The target was hydrogenase 3 maturation protease, a bacterial protein, with this sequence: MNLQSTKLNSNSATNLVLTVGNSMMGDDGAGPLLAERMAQQPLVDWQVIDGGSAPENVVHRIRALQPTRLIIVDAADMELPPGEIRIIDPERIAEMFIMSTHNLPLNFLIDQLKEDIREVIFVGIQPTLVAFYFPMTDIVKQAVETLYQQLPLWQGDGGFSHL

The starting binder was a nanobody of 121 residues: EVQLVESGGGLVQPGGSLTLSCAASGFISDLYVMAWYRQAPGKKRELVAGIYGDGETHYMDSVKGRFTISRDNAKNSVYLQMNSLRAEDTAVYYCARIRTAGTPGPDNMHWGQGTLVTVSS

Backbone model:
Amino acid sequence: MNLQSTKLNSNSATNLVLTVGNSMMGDDGAGPLLAERMAQQPLVDWQVIDGGSAPENVVHRIRALQPTRLIIVDAADMELPPGEIRIIDPERIAEMFIMSTHNLPLNFLIDQLKEDIREVIFVGIQPTLVAFYFPMTDIVKQAVETLYQQLPLWQGDGGFSHL
Amino acid sequence: EVQLVESGGGLVQPGGSLTLSCAASGFISDLYVMAWYRQAPGKKRELVAGIYGDGETHYMDSVKGRFTISRDNAKNSVYLQMNSLRAEDTAVYYCARIRTAGTPGPDNMHWGQGTLVTVSS
Repeated sequence: MNLQSTKLNSNSATNLVLTVGNSMMGDDGAGPLLAERMAQQPLVDWQVIDGGSAPENVVHRIRALQPTRLIIVDAADMELPPGEIRIIDPERIAEMFIMSTHNLPLNFLIDQLKEDIREVIFVGIQPTLVAFYFPMTDIVKQAVETLYQQLPLWQGDGGFSHL
Repeated sequence: EVQLVESGGGLVQPGGSLTLSCAASGFISDLYVMAWYRQAPGKKRELVAGIYGDGETHYMDSVKGRFTISRDNAKNSVYLQMNSLRAEDTAVYYCARIRTAGTPGPDNMHWGQGTLVTVSS
């Protein structure tokens, strides 16, 4: 096996996941859990940045990586059964920011990132419970694993329905 | 608006037992997680135990095996049986009702006024 690294040139597809959420708040830890999963078992052609509760603080890191595809993952109230995964169209994100557990409207962050990134996709995971110090529910943990397993197979919208 | 009233707090010796009760003025149906939190002087409020609408329970590690949470939806009540009490269990205990699914965030969380538990010789 050749252990020498092969650098991708700047024109190669580069996939980045940005996770958003607070691991202290039950199912709002869905994004952070995906980041942890990816960090412990890295996927070829995928990188991850855990944006925590303040994803605006990592914009410079995102830009430095020069991704061609950015997938933003957050727990979102979509009025669906817990654990459901959906692609959320950009025009809907502004409506939904008020129902987010985060302080910054994600639509502003997305608009800023689209200046430099060809494809920006927002993936929502429906939580069961967002509350201080509760554990993440098993159904949301399973949703995170489903998303993780789909990343290396990603084409188009990753096989997920739109909200 | 639901109101939560805790009772059953008091002074107890180490190793003793105490039962806390929480009466809700509204329904605590399967849409709600019911929980007990506690706050010791100078510390942040922390989760003690929770009980989901389907009856599943969760406990902080330091109380597992000593505390039992239960709910009686017909009486709109939640209980915390506390056994083998220790000095570090001294705190104000708060009942909480948390709406599951639909709207994430702290605005769906209701608190009681709290009941003081003191464990000392």

Numbering runs sequentially along each chain, without an antibody scheme. All structures and binding effects described here were computed, and none was measured in a laboratory.

The site consisted mostly of target loops, with a main stretch from Q126 to T137 and a flank around D77 and M99. Binder residues V33, A35, Y37, L47, Y52 and I98 gathered around target F134, while the binder's CDR3 backbone made hydrogen bonds to target T128 and D77.

## Mutant 1

The swaps were Y to M at position 52, in CDR2, and T to L at position 100, in CDR3. Y52 had rested on target L129 and F134, while T100 had grazed target T128 and L129. The prediction read as a probable gain in affinity, making this the running best.

L100 settled against target L129, M52 only brushed it, and binder T103 lost its bond to target D77. Leucine's nonpolar contact may have outweighed the losses.

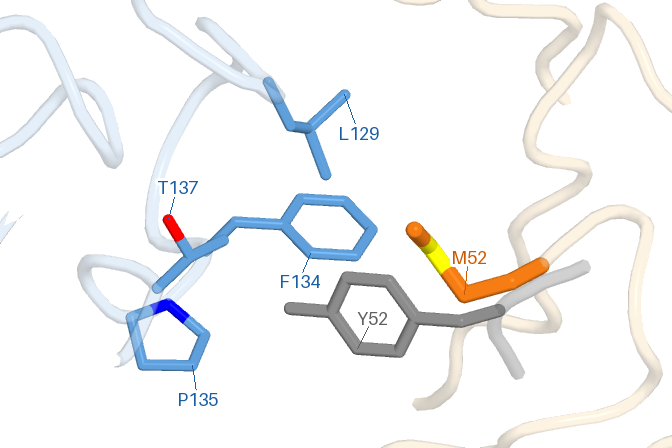
Y to M at position 52, with the old side chain gray, the new one orange, and target residues including L129 and F134 blue. Here and below, any dashes link polar atoms that lie close in one sampled model; the description keeps to bonds found in a majority of the models.

## Mutant 2

Next came G to F at position 50 and G to Y at position 102. G50 had skimmed target F134, and the G102 backbone had hydrogen-bonded to target D77. With these swaps, predicted binding appeared greatly diminished.

No reliable pose emerged. Glycine fits tight spaces and unusual backbone bends, so either ring may have been hard to accommodate.

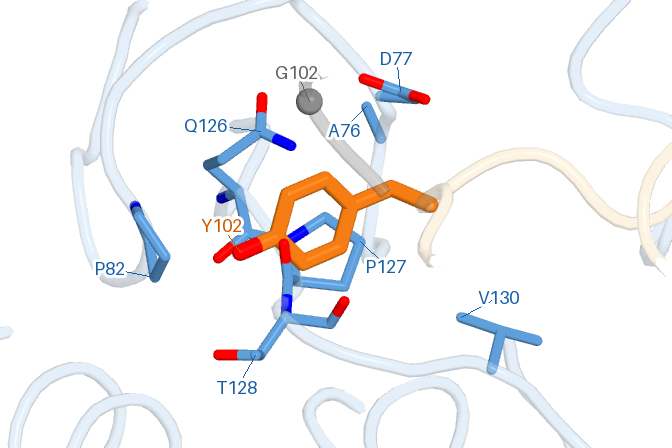
G to Y at position 102, overlaid on the earlier pose near target D77 and Q126.

## Mutant 3

This mutant combined M to Y at position 52, D to G at 107, N to Y at 108 and M to Q at 109. M52 had brushed target L129, and the three CDR3 residues had lacked lasting contacts. Modelled association was favored over the running best, and all four swaps were carried forward.

Y108 hydrogen-bonded to target D77 and lay against F97, M99 and V130, a mixed patch that plausibly suited a ring tipped with a hydroxyl. Y52 regained target L129 and F134, Q109 met target A131, and G107 stayed unengaged.

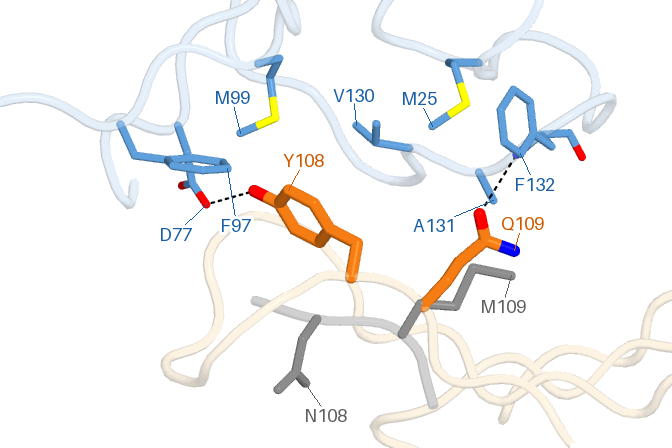
N to Y at position 108 and M to Q at 109, with target D77, M99, V130 and A131.

## Mutant 4

The swaps were A to V at position 101 and Q to I at 109. A101 had touched target P127 and T128, bonding backbone to backbone with the latter, and Q109 had touched target A131. Predicted binding went down.

V101 added contacts with target D77, M99 and V130, but binder G102 lost its bond to D77, and I109 scarcely reached target A131. The branched valine may have nudged the loop aside.

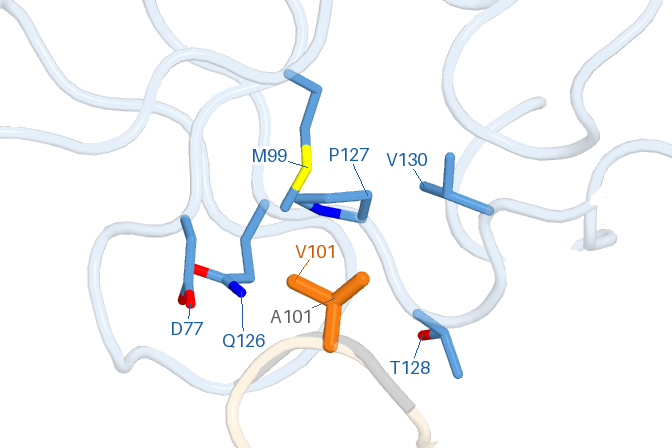
A to V at position 101, among target D77, P127 and T128.

## Mutant 5

Here V to I at position 33 joined H to L at 58, A to G at 101 and G to A at 102. V33 had contacted target L129 and F134, H58 target P135, and the two CDR3 residues had bonded to target T128 and D77. The computed interface was likely far worse than that of the running best.

The binder could not be placed confidently, leaving no contacts to explain the drop.

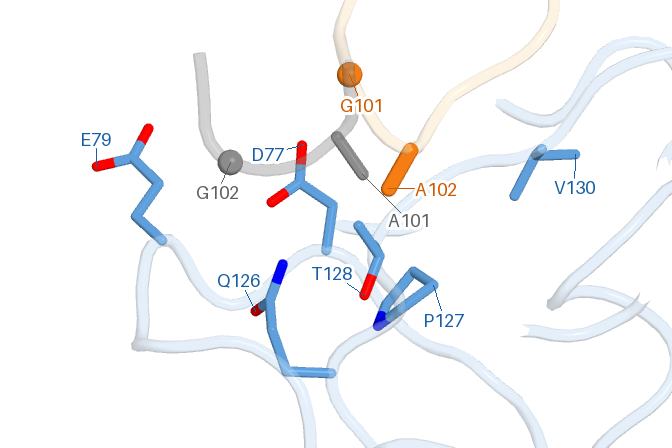
A to G at position 101 and G to A at 102, near target D77 and T128.

## Mutant 6

This mutant carried V to D at position 33, Y to H at 52, G to T at 102 and Y to F at 108. The first two positions had covered target L129 and F134, and the others had bonded to target D77. It was predicted to stick far less well than the running best.

Its pose was uncertain. A charge beside nonpolar residues, a crowded loop or the missing hydroxyl at 108 could each have contributed.

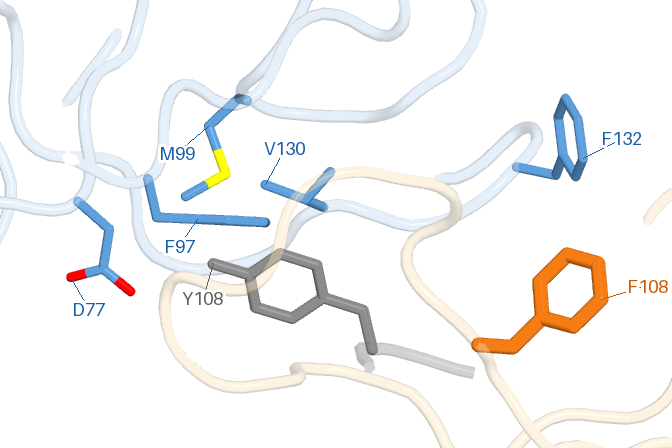
Y to F at position 108, overlaid on the earlier pose beside target D77, F97 and M99.

## Mutant 7

A to I at position 101 accompanied Y to N at 108. A101 had sat on target P127 and T128, and Y108 had spanned target D77, F97, M99 and V130. The modelled verdict was a probable loss in affinity.

I101 reached target D77 and M99, but N108 held no lasting contact and binder G102 lost its hydrogen bond. Asparagine was probably too short to replace tyrosine.

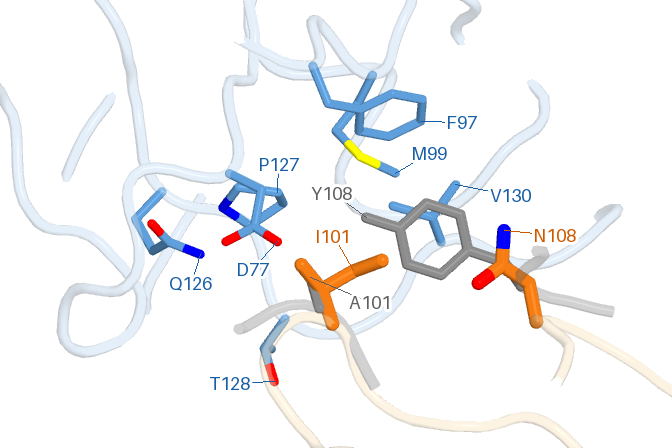
A to I at position 101 and Y to N at 108, with target D77, M99 and T128.

## Mutant 8

Starting from those same contacts, A to Y at position 101 was paired with Y to N at 108. In their presence, computed binding appeared sharply reduced.

Y101 kept the backbone bond to target T128 and reached target D77 and V130, while N108 again sat idle. Only position 101 differed from the previous mutant, suggesting that a ring fitted there even less well than isoleucine.

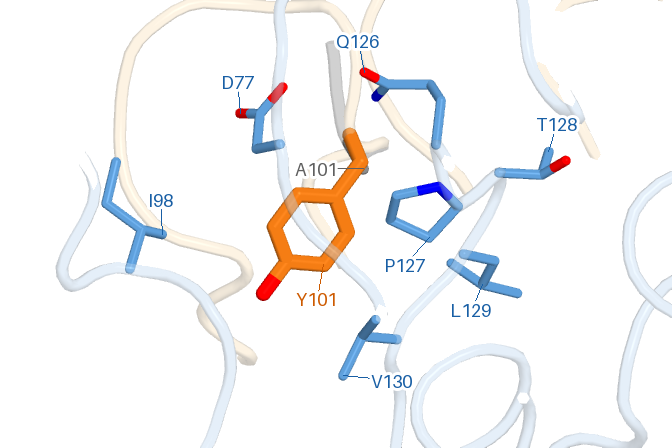
A to Y at position 101, beside target D77, P127, T128 and V130.

## Mutant 9

The swaps were Y to W at position 52 and Q to M at 109. Y52 had leaned on target L129 and F134, and Q109 on target A131. Predicted association was favored over the running best, which this mutant replaced.

W52 lay across target T128, L129 and T137, and M109 kept the contact with target A131. Tryptophan's broader face may have helped, as may methionine's nonpolar match with alanine.

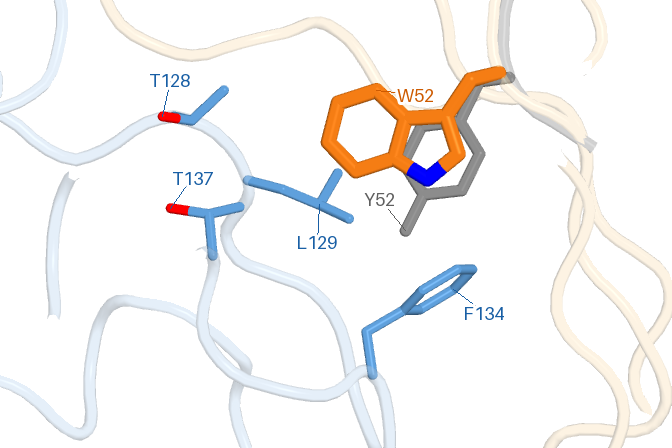
Y to W at position 52, with target T128, L129, F134 and T137.

## Mutant 10

A to S at position 101 came with G to W at 105. A101 had nestled against target P127 and T128, whereas G105 had no regular partner. Expected binding fell steeply.

No dependable pose was found. Serine's polarity or tryptophan's bulk might have disturbed the shape of CDR3.

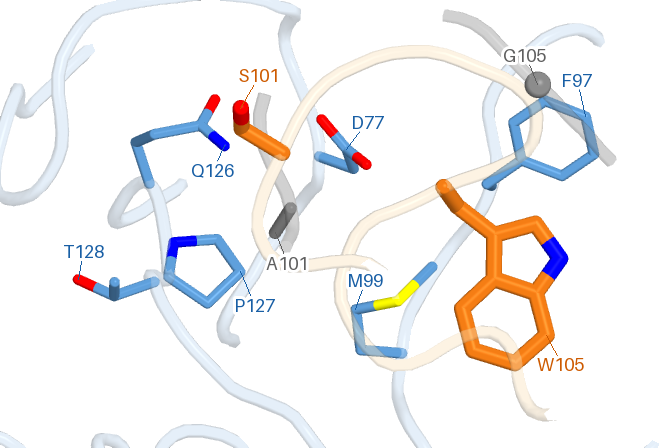
A to S at position 101 and G to W at 105, overlaid on the earlier pose near target D77, M99 and T128.

## Mutant 11

This mutant took W to Y at position 52 and Y to N at 108. W52 had covered target T128, L129 and T137, and Y108 had engaged target D77, M99 and V130. The modelled interface was likely poorer than that of the running best.

Y52 returned to target L129 and F134, N108 found no partner, and binder M109 slipped off target A131. Vacating the patch beside target D77 probably explained part of the loss.

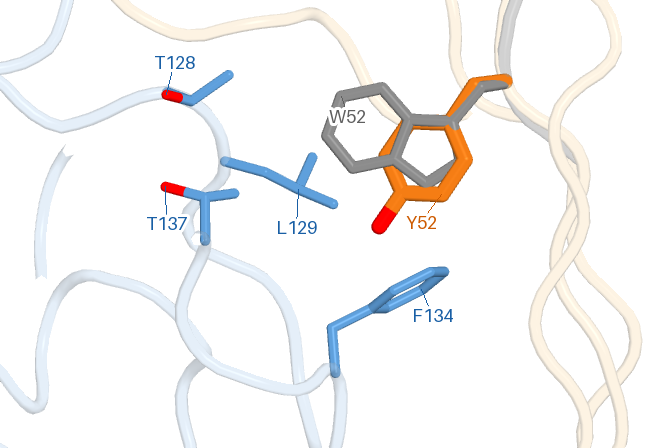
W to Y at position 52, near target L129, F134 and T137.

## Mutant 12

The swaps were G to S at position 50 and L to I at 100. G50 had lightly touched target F134, and L100 had rested on target T128. This binder was expected to hold less well than the running best.

S50 pressed on target F134, and I100 only grazed target T128 and L129. Binder A35, L47 and W52 lost target F134, Y133 and T137, respectively, so even a small serine may have wedged the surfaces apart.

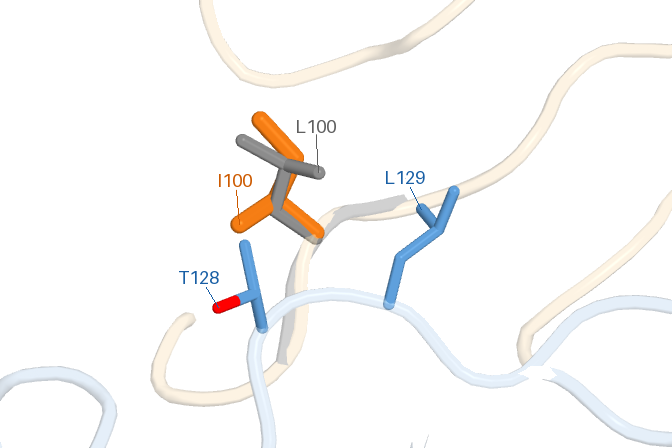
L to I at position 100, beside target T128 and L129.

## Mutant 13

I to R at position 98 joined G to I at 102, P to A at 104 and Y to A at 108. I98 had contacted target L129, A131 and F134, G102 and Y108 had bonded to target D77, and P104 had no stable contact. The prediction pointed to a large loss in affinity.

The pose was unresolved. Arginine's charge in a nonpolar cluster was one of several possible causes.

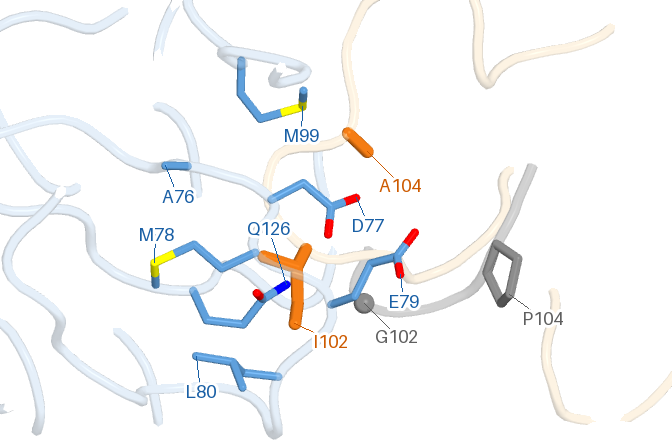
G to I at position 102 and P to A at 104, overlaid on the earlier pose near target D77 and E79.

## Mutant 14

This mutant combined W to Y at position 52, A to I at 101, G to R at 102 and Y to N at 108. W52 and A101 had shared target T128, while G102 and Y108 had shared target D77. Modelled binding appeared much weaker.

No convincing pose formed, as with every replacement of binder G102. That suggested a need for glycine, although it was never swapped alone.

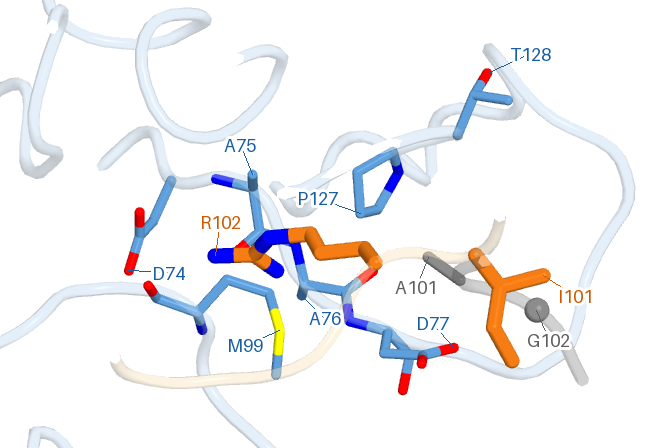
G to R at position 102 and A to I at 101, overlaid on the earlier pose by target D77 and T128.

## Mutant 15

G to Q at position 105 accompanied Y to L at 108. Of the old residues, only Y108 had steady contacts, with target D77, M99 and V130. Computed association was disfavored relative to the running best.

Neither new residue engaged the target consistently, suggesting that nonpolar character alone was insufficient at 108.

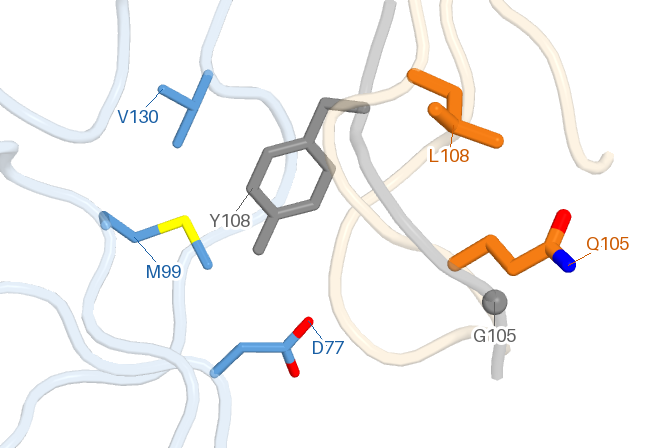
Y to L at position 108 and G to Q at 105, with target D77, M99 and V130.

## Mutant 16

The swaps were P to I at position 104, previously unengaged, and Y to N at 108, previously bonded to target D77. Predicted binding dropped a long way.

I104 just brushed target E79, N108 made no lasting contact, and binder M109 lost target A131. Removing proline's stiffness may have compounded the loss of tyrosine.

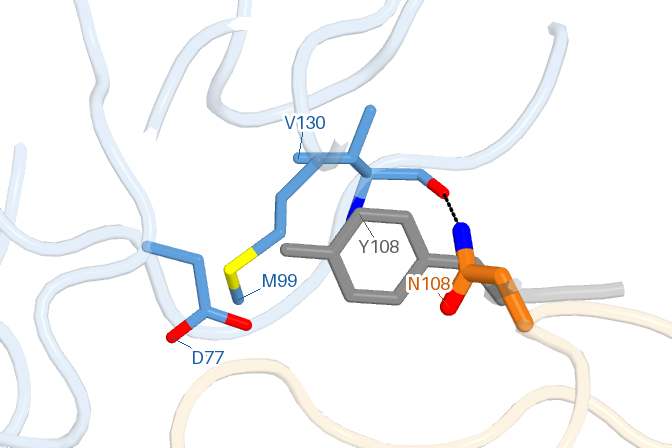
Y to N at position 108, near target D77, M99 and V130.

## Mutant 17

G to L at position 50 came with Y to V at 108. G50 had bordered target F134, and Y108 had bridged target D77, M99 and V130. The predicted interface was likely much worse than that of the running best.

No trustworthy placement emerged. Leucine may have crowded target F134, and valine lacked tyrosine's reach and hydroxyl.

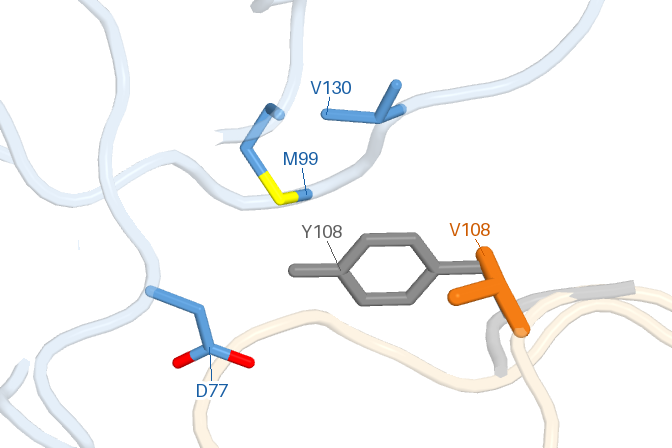
Y to V at position 108, beside target D77, M99 and V130.

## Mutant 18

The swaps were H to Y at position 58 and I to T at 98. H58 had touched target P135, and I98 target L129, A131 and F134. This binder was predicted to stick about as well as the running best, which was retained.

Y58 still met target P135, and T98 kept target L129 and A131 but lost F134. Similar shapes may have made both swaps tolerable, or their effects may have cancelled.

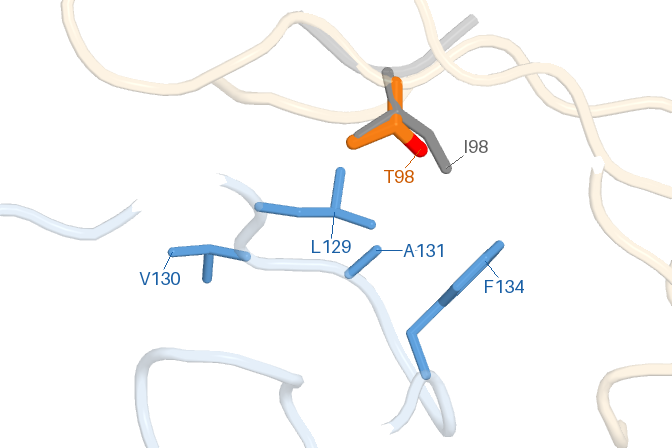
I to T at position 98, with target L129, A131 and F134.

## What the predictions favor

The overall best was mutant 9, predicted to bind far better than the start, with moderate confidence in its interface. It differed from the start by W52, L100, G107 and Y108.

Its sequence was: EVQLVESGGGLVQPGGSLTLSCAASGFISDLYVMAWYRQAPGKKRELVAGIWGDGETHYMDSVKGRFTISRDNAKNSVYLQMNSLRAEDTAVYYCARIRLAGTPGPGYMHWGQGTLVTVSS

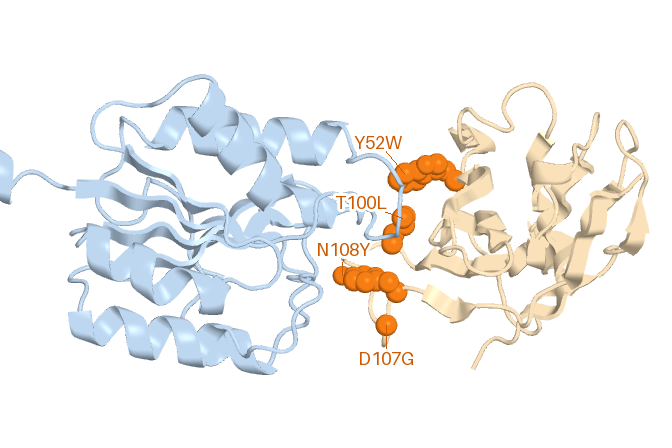
The final complex, with the target pale blue, the binder pale orange and side chains that differ from the start as orange spheres.

The predictions favor a largely nonpolar binder surface over target L129 to P135, supplied by V33, A35, L47, H58, I98 and M109, with binder Y37 bonding to the backbone of target F132. The best combination places tryptophan at binder position 52 and leucine at 100, both against target T128. At binder position 108, they favor tyrosine, which can bond to target D77 while covering M99 and V130.

They also favor small binder residues where the chains come close: glycine at 50, alanine at 101 and glycine at 102, the last two bonding through their backbones to target T128 and D77. Because swaps came in groups, these preferences remain inferences. On that evidence, avoid bulk at those three positions, charge at 33 or 98, and shorter side chains at 108.